The target is the RNA-binding protein KhpA.

Target sequence: MKELVEYIAKSIVDHPEEVSVSEVEGKKAMVLELKVHPDDMGKVIGKQGRIAKSIRTVVSAAAIRENKRVMVEIVQ

Starting nanobody, numbered sequentially along the chain: QVQLVESGGGLVQAGGSLRLSCAASGATSGIDAMTWFRQAPGKEREFVAAVFLLLGKATYLPSVKGRFTISRDNAKNTVYLQMSSLKPEDTAVYYCGGNAYSDSSSDDSKFYWGQGTQVTVSS

Here is the predicted structure of the unmutated complex.
């Protein structure tokens, strides 16, 4: 799942070298923290958060097929 | 409701090409991304490619980048996966997927799957 988030973010941003994903164990799910260059935050979030929601939905769909609960959080 | 129907799978020799199609029907106005996943026997379903329709950006699994191209037909809610330089390890059931964004809910996007289409690459 971590690699999937990286592949997606790197395809969207202007600074792919600044993309990183960290796994943080949450209470009921693994949390994937996506960090991007500050100038790329708007591209990853999109208007009304639509890009971020699409990313979360695709990743969650992949994780469910692996019997995993995963949440994506975009951090600064 | 969104329905996704895949087509174009088949048997092909290594080095060959196939073009998969995924037609979306129903309440398609909220679709933000169209995806391809695949599942080989005994393996977990894995991401292959996505196109994020609002950005016009495509993402690929590294092992297929340069060999596979995801594209869409602007006149239809149809997404294609052009596969070339196929290898035996590309053998899998290929699933089209798509997320639908609901304007009435910020957290309740639904993800829809097709029934899958078999791709078999012989060596």
């Amino acid at each position: 799942m971590k690699e999937l988030v990286e592949y997606i973010a790197k395809s969207i941003v202007d600074h792919p070298e600044e993309v990183s994903v960290s796994e943080v164990e949450g209470k009921k799910a693994m949390v994937l923290e996506l960090k991007v260059h500050p100038d790329d935050m708007g591209k990853v979030i999109g208007k009304q958060g639509r890009i971020a929601k699409s990313i979360r939905t695709v990743v969650s769909a992949a994780a469910i097929r692996e019997n995993k609960r995963v949440m994506v959080e975009i951090v600064q | 409701q969104v329905q996704l129907v895949e087509s174009g799978g088949g048997l092909v020799q290594a080095g060959g090409s196939l073009r998969l199609s995924c037609a979306a029907s129903g309440a398609t106005s909220g679709i933000d991304a169209m995806t391809w996943f695949r599942q080989a026997p005994g393996k977990e379903r894995e991401f292959v490619a996505a196109v994020f329709l609002l950005l016009g950006k495509a993402t690929y699994l590294p092992s297929v980048k340069g060999r596979f191209t995801i594209s869409r037909d602007n006149a239809k809610n149809t997404v294609y996966l052009q596969m070339s330089s196929l290898k035996p390890e590309d053998t899998a059931v290929y699933y089209c997927g798509g997320n639908a964004y609901s304007d009435s809910s910020s957290d309740d996007s639904k993800f829809y799957w097709g029934q899958g289409t078999q791709v078999t690459v012989s060596s």

All structures and binding outcomes described here are computed predictions, not measurements.

## Mutant 1

The Thr35Met + Phe52Thr + Ser106Tyr variant is predicted to bind far worse than the starting design and is dropped. Originally, binder Thr35 rests on target Val58, binder Phe52 covers target Ile8, Ser54 and Ile55, and binder Ser106 makes a backbone hydrogen bond to target Lys53. The mutant cannot be placed reliably on the target. Losing the aromatic ring may uncover a hydrophobic patch, but the mutations' effects cannot be separated.

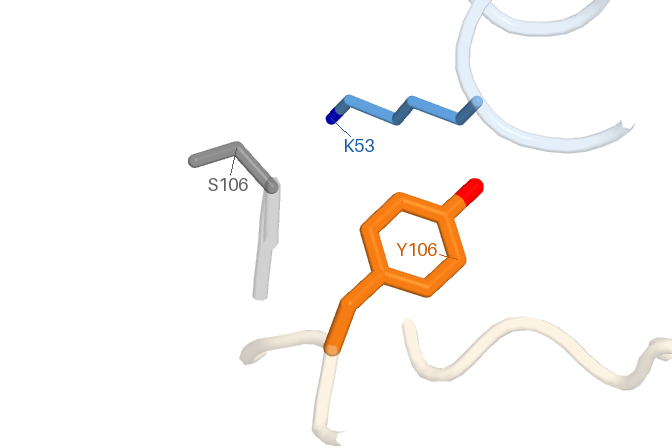
Ser106Tyr beside target Lys53, with the variant laid onto the earlier pose, the old side chain in gray, the new in orange and the target in blue. Here and below, any dashes link polar atoms that lie close in one sampled model; some don't hold up in repeat predictions, and the text doesn't count them.

## Mutant 2

Ala33Gly + Leu54Phe + Phe111Trp is a large predicted regression from the running best. Binder Ala33 grazes target Val58, binder Leu54 lies against target Arg50 and Ile51, and binder Phe111 spans target Thr57, Val58 and Ala61. No dependable complex emerges after mutation. The larger rings may crowd the helical surface, or glycine may loosen CDR1.

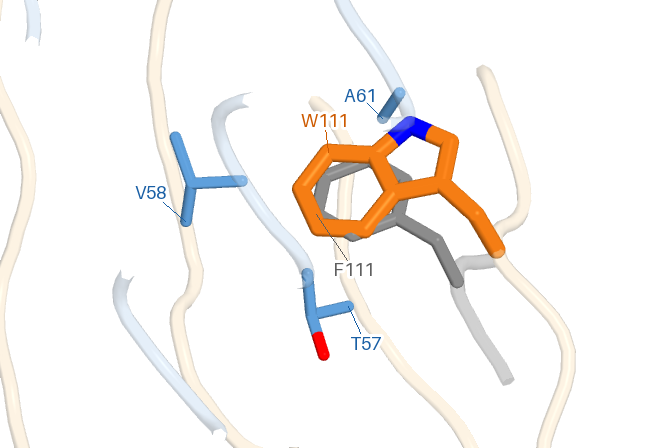
Phe111Trp with target Thr57, Val58 and Ala61.

## Mutant 3

The binding prediction for Asp32Gly + Phe52Tyr + Ser109Gly is a loss. The glycines remove the side chains of binder Asp32, which forms a salt bridge with target Arg50 and hydrogen-bonds to target Ser54, and binder Ser109, which meets target Thr57. Tyrosine brings a hydroxyl to the largely nonpolar site of binder Phe52. Any of these could contribute, and the new geometry is uncertain.

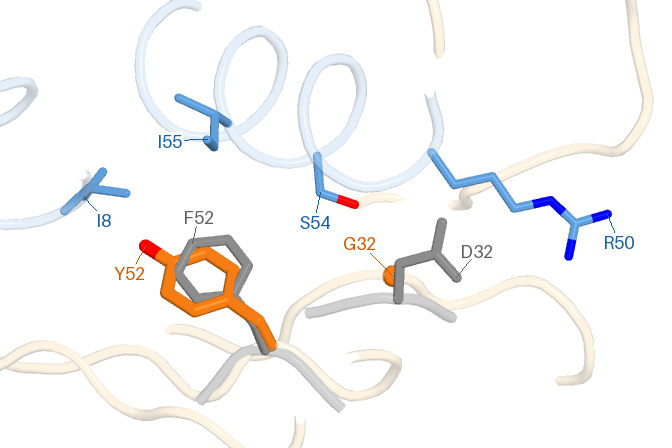
Phe52Tyr and Asp32Gly with target Ile8, Arg50, Ser54 and Ile55.

## Mutant 4

With Asp32Ala + Leu55Phe, predicted binding falls sharply. Alanine cannot keep the salt bridge to target Arg50, and phenylalanine may be too bulky where binder Leu55 fits against target Ile12 and Ile51. Without a trustworthy model of the complex, both explanations remain conjecture.

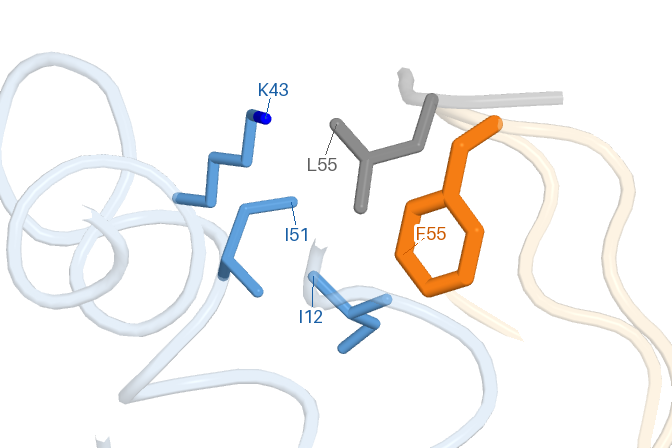
Leu55Phe with target Ile12, Lys43 and Ile51.

## Mutant 5

Predicted affinity for Thr59Tyr is severely compromised. Binder Thr59, in CDR2, nestles against target Tyr7, Ile8 and Ser11 and hydrogen-bonds to that serine. This mutation alone leaves the binder without a well-defined position. Tyrosine retains a hydroxyl but carries it much farther from the backbone, so the site probably needs threonine's compact shape.

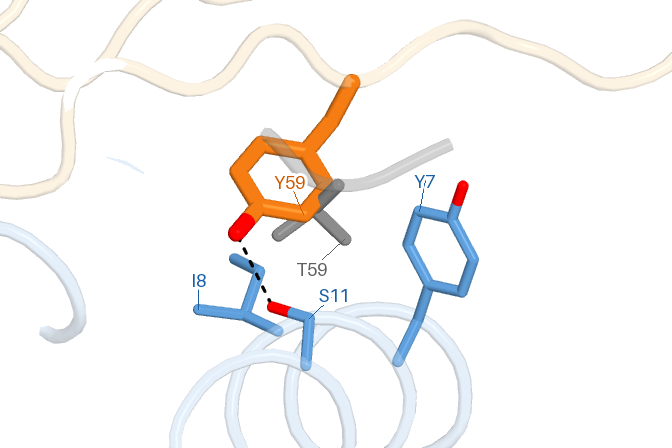
Thr59Tyr with target Tyr7, Ile8 and Ser11.

## Mutant 6

For Ser106Glu + Phe111Gln, modelled binding goes down. Glutamine offers less nonpolar surface than binder Phe111 presents to target Thr57, Val58 and Ala61. Glutamate could in principle keep the backbone bond between binder Ser106 and target Lys53, making the lost ring the likelier cause, although the new contacts are unresolved.

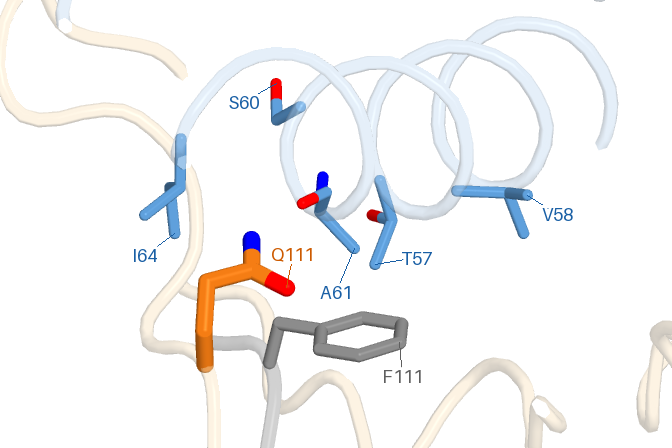
Phe111Gln with target Thr57, Val58, Ser60, Ala61 and Ile64.

## Mutant 7

The Asp108Glu variant shows no appreciable gain or loss in predicted binding and is not retained. Neither side chain at this CDR3 position engages the target consistently, so keeping the charge while adding a methylene appears to matter little here.

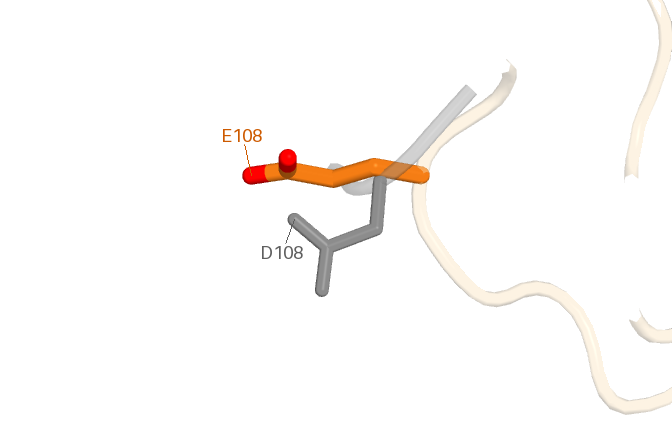
Asp108Glu, with no target residue near enough to draw.

## Mutant 8

Asp107Arg gives essentially no predicted change from the running best and is set aside. Binder Asp107 brushes target Lys53, whereas the arginine finds no steady partner. Elsewhere, binder Phe52 gains contact with target Val58 and binder Asp32 loses its salt bridge to target Arg50, changes that may offset each other.

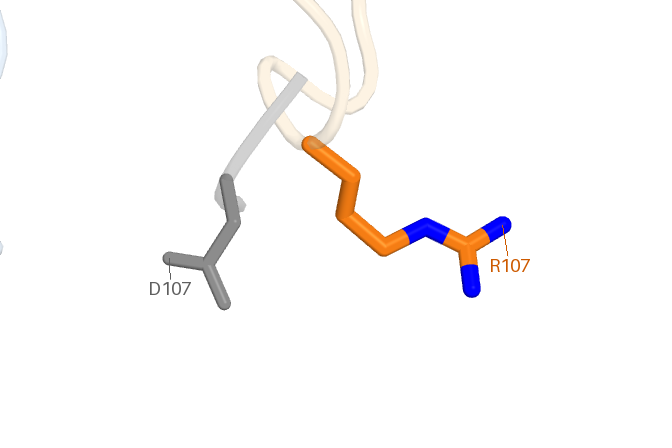
Asp107Arg, with the old binder laid onto the new pose and no target residue near enough to draw.

## Mutant 9

The computed result for Leu55Tyr + Tyr101His + Ser109Thr is a loss of binding. Before mutation, binder Leu55 contacts target Ile12 and Ile51, binder Tyr101 lies along target Arg50 and Lys53, and binder Ser109 meets target Thr57. The mutant's placement is uncertain. Tyrosine may fit the isoleucines poorly, or histidine may cover the long basic side chains less well.

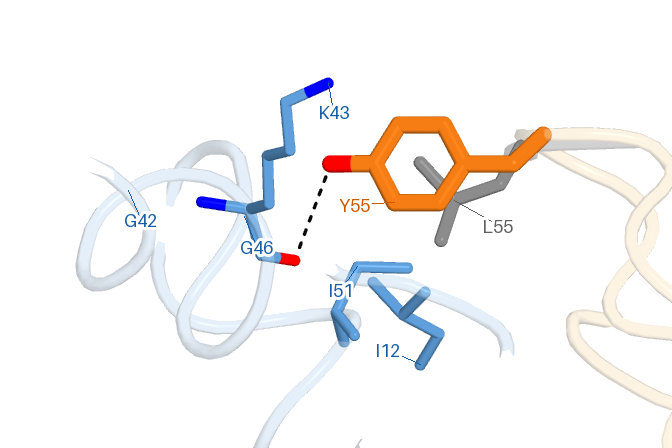
Leu55Tyr with target Ile12, Gly42, Lys43, Gly46 and Ile51.

## Mutant 10

When Thr59Met is introduced, predicted binding goes down. Methionine is flexible and hydrophobic, but it is longer than threonine and lacks a hydroxyl to offer target Ser11. No reliable structure results, yet together with Thr59Tyr this suggests that the site beside target Tyr7 and Ile8 prefers a small hydrogen-bonding residue.

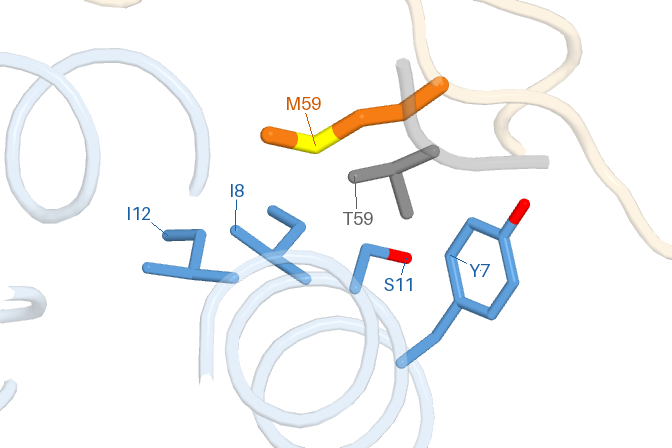
Thr59Met with target Tyr7, Ile8, Ser11 and Ile12.

## Mutant 11

Expected affinity for Leu55Gln + Ser106Leu + Phe111Ile is compromised. A polar amide replaces the leucine facing target Ile12 and Ile51, a branched chain replaces the ring over target Thr57, Val58 and Ala61, and leucine replaces the serine bonded to target Lys53. Poorer hydrophobic fit is plausible, but the modelled complex is too uncertain to show it.

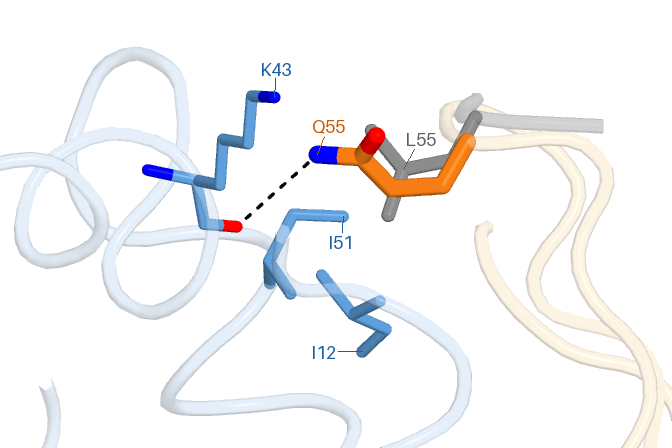
Leu55Gln with target Ile12, Lys43 and Ile51.

## Mutant 12

For Leu54Glu, predicted binding stays about level, and the starting design remains the running best. Binder Leu54 sits against target Arg50 and Ile51, while glutamate only skims these residues and target Lys47. Attraction to the basic surroundings may compensate for the lost packing, or the leucine may simply contribute little.

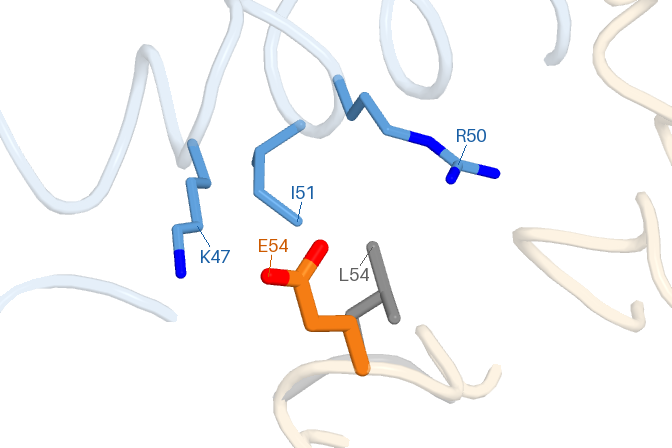
Leu54Glu with target Lys47, Arg50 and Ile51.

## Mutant 13

The Asn99Glu variant is predicted to bind better and becomes the running best. Like the asparagine, binder Glu99 hydrogen-bonds to target Ser54 and lies against target Ser54 and Thr57. Binder Phe47 gains contact with target Tyr7 and binder Phe52 with target Val58, while binder Tyr101 loses its packing against target Lys53. The unchanged contacts at position 99 do not explain the gain, though a carboxylate may accept a stronger hydrogen bond and complement the nearby positive charge.

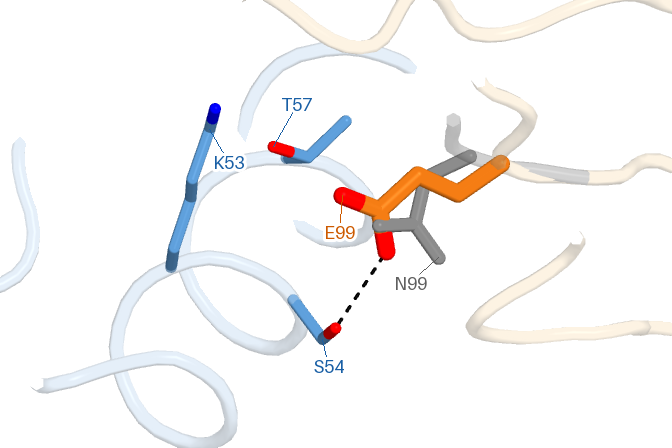
Asn99Glu with target Lys53, Ser54 and Thr57.

## Mutant 14

Leu55Glu + Thr59Arg, made on the Asn99Glu background, is a large predicted regression from the running best. Charged residues replace both the leucine against target Ile12 and Ile51 and the threonine against target Tyr7, Ile8 and Ser11. No convincing binding arrangement is found. Burying charge is probably costly here, and arginine may also be too long.

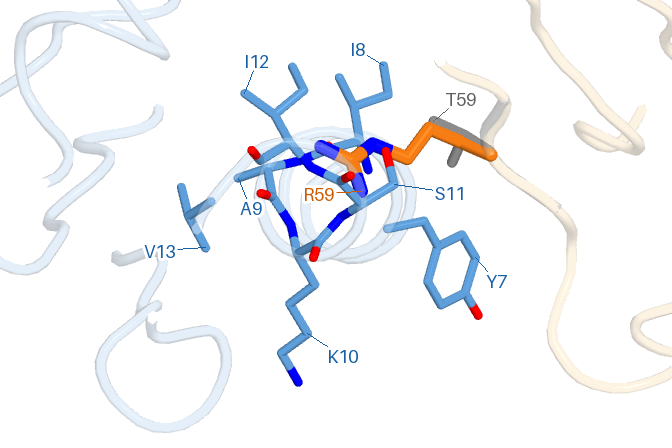
Thr59Arg, laid onto the earlier pose, with target Tyr7, Ile8, Ala9, Lys10, Ser11, Ile12 and Val13.

## Mutant 15

The binding prediction for Ala58Thr + Asp107Arg + Lys110Asp is a gain, and all three join Asn99Glu in the running best. Binder position 58 grazes target Ser11 before and after. Binder Arg107 extends a light contact with target Lys53 to target Arg56 and Met71, and binder Asp110 brushes target Thr57, where lysine had no steady partner. Elsewhere, binder Lys57 meets target Ile12 and binder Tyr101 regains target Lys53, while binder Phe47 and Phe52 lose target Tyr7 and Ile55, respectively.

Since the mutated residues make only marginal contacts, the benefit may come from small loop adjustments. Asp107Arg alone is neutral in the starting design, and no single mutation can be credited.

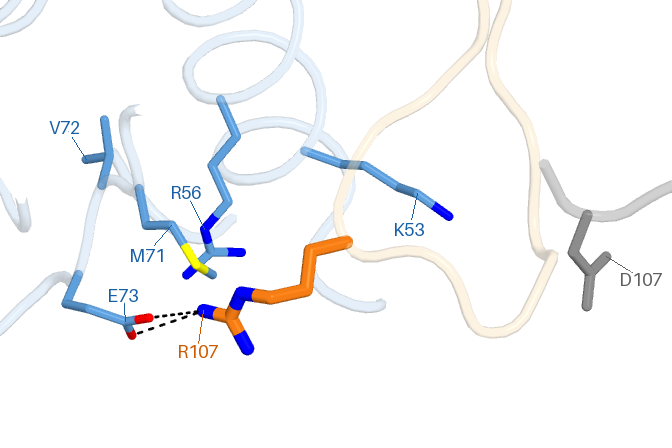
Asp107Arg with target Lys53, Arg56, Met71, Val72 and Glu73, the old binder laid onto the new pose.

## Mutant 16

With Asp32Asn + Lys57Pro + Phe111Val, modelled binding drops far below the running best. Asparagine removes the charge that pairs with target Arg50, proline replaces the lysine lying on target Ile12 and may distort CDR2, and valine has less reach across target Thr57, Val58 and Ala61. The complex is poorly defined, and each mutation could contribute.

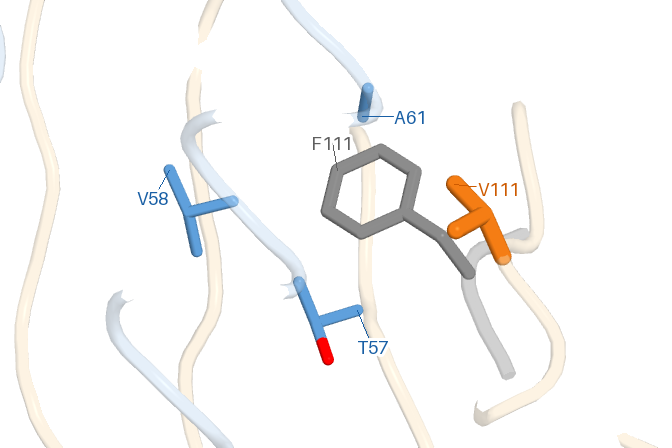
Phe111Val, laid onto the earlier pose, with target Thr57, Val58 and Ala61.

## Mutant 17

Predicted affinity for Leu55Tyr + Arg107Glu is heavily compromised. Tyrosine again replaces the leucine at target Ile12 and Ile51, while glutamate reverses a charge in light contact with target Lys53, Arg56 and Met71. The new contacts cannot be established. Because earlier designs accommodate an acidic residue at binder position 107, the tyrosine is the more likely cause.

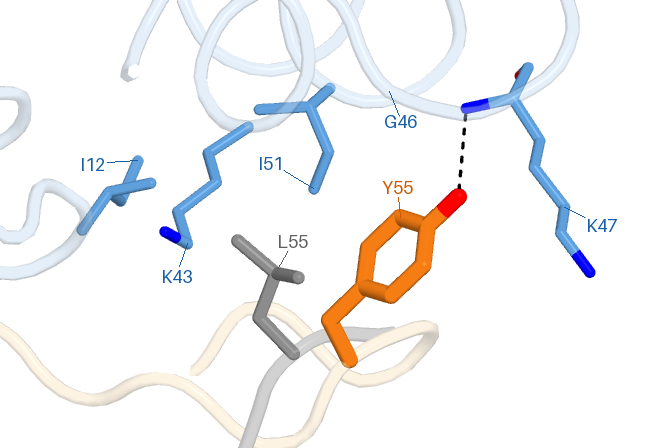
Leu55Tyr with target Ile12, Lys43, Gly46, Lys47 and Ile51.

## Mutant 18

For Ser104Thr + Asp108Glu, predicted binding goes up, and both mutations are kept. Binder Ser104 grazes target Lys53, whereas threonine makes no consistent contact. Binder Asp108 only skims target Lys53, Arg56, Thr57 and Ser60, but glutamate settles against that arginine and hydrogen-bonds to the serine. Binder Arg107 also gains a hydrogen bond to the backbone of target Val72.

Glutamate's extra reach is a plausible explanation. However, Asp108Glu alone is neutral in the starting design, so any benefit probably depends on Ser104Thr or the mutations already carried forward.

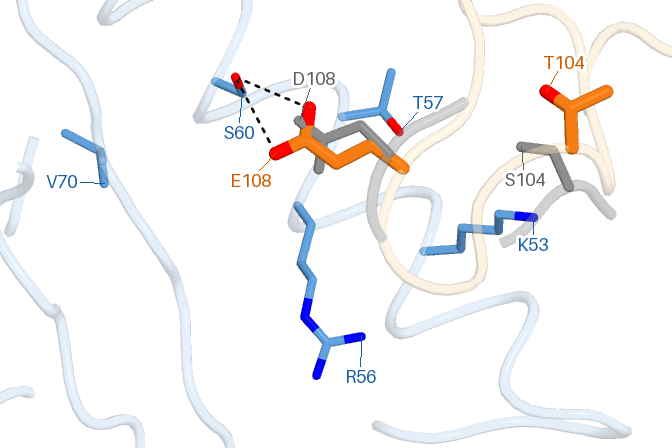
Asp108Glu and Ser104Thr with target Lys53, Arg56, Thr57, Ser60 and Val70.

## The resulting design

The best design overall carries Ala58Thr + Asn99Glu + Ser104Thr + Asp107Arg + Asp108Glu + Lys110Asp. It is predicted to bind far better than the starting nanobody, and its interface is modelled with confidence.

Final sequence: QVQLVESGGGLVQAGGSLRLSCAASGATSGIDAMTWFRQAPGKEREFVAAVFLLLGKTTYLPSVKGRFTISRDNAKNTVYLQMSSLKPEDTAVYYCGGEAYSDTSSRESDFYWGQGTQVTVSS

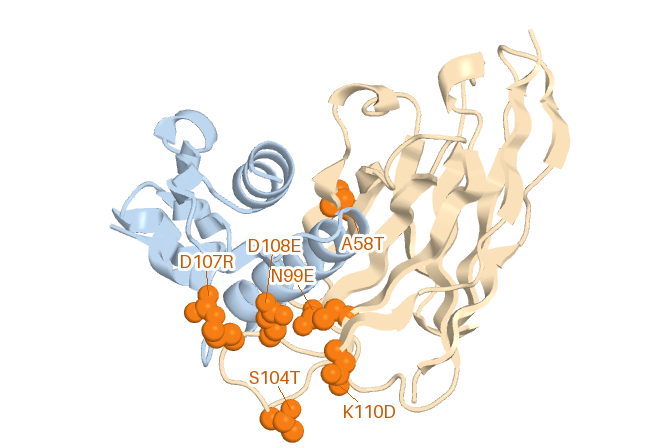
The whole final complex, with the target in pale blue, the binder in pale orange and side chains that differ from the start as orange spheres.

## What KhpA asks of a binder

The predictions favor preserving a close-fitting core against the target's helices. The clearest case is binder Thr59, small and hydrogen-bonded to target Ser11, where tyrosine or methionine alone lowers predicted binding. They also favor leucine at binder position 55 against target Ile12 and Ile51, and phenylalanines at binder positions 52 and 111 around target Val58. Every mutant altering these three fares worse, though always alongside other mutations. The same holds for binder Asp32 opposite target Arg50, although one neutral mutant loses that salt bridge.

Around this core, the predictions favor polar and charged residues in CDR3: binder Glu99 at target Ser54, the only gain isolated to one mutation, and, in combination, binder Glu108 at target Arg56 and Ser60 with binder Arg107. In the final model, that arginine reaches a target strand, bonding to the Val72 backbone and forming a salt bridge with Glu73, despite lying near the like-charged target Arg56. Binder position 54 tolerates glutamate. The changes to avoid, on these predictions, are enlarging binder position 59, placing aromatic or polar residues at 55, replacing the phenylalanines at 52 and 111, and removing the acid at 32.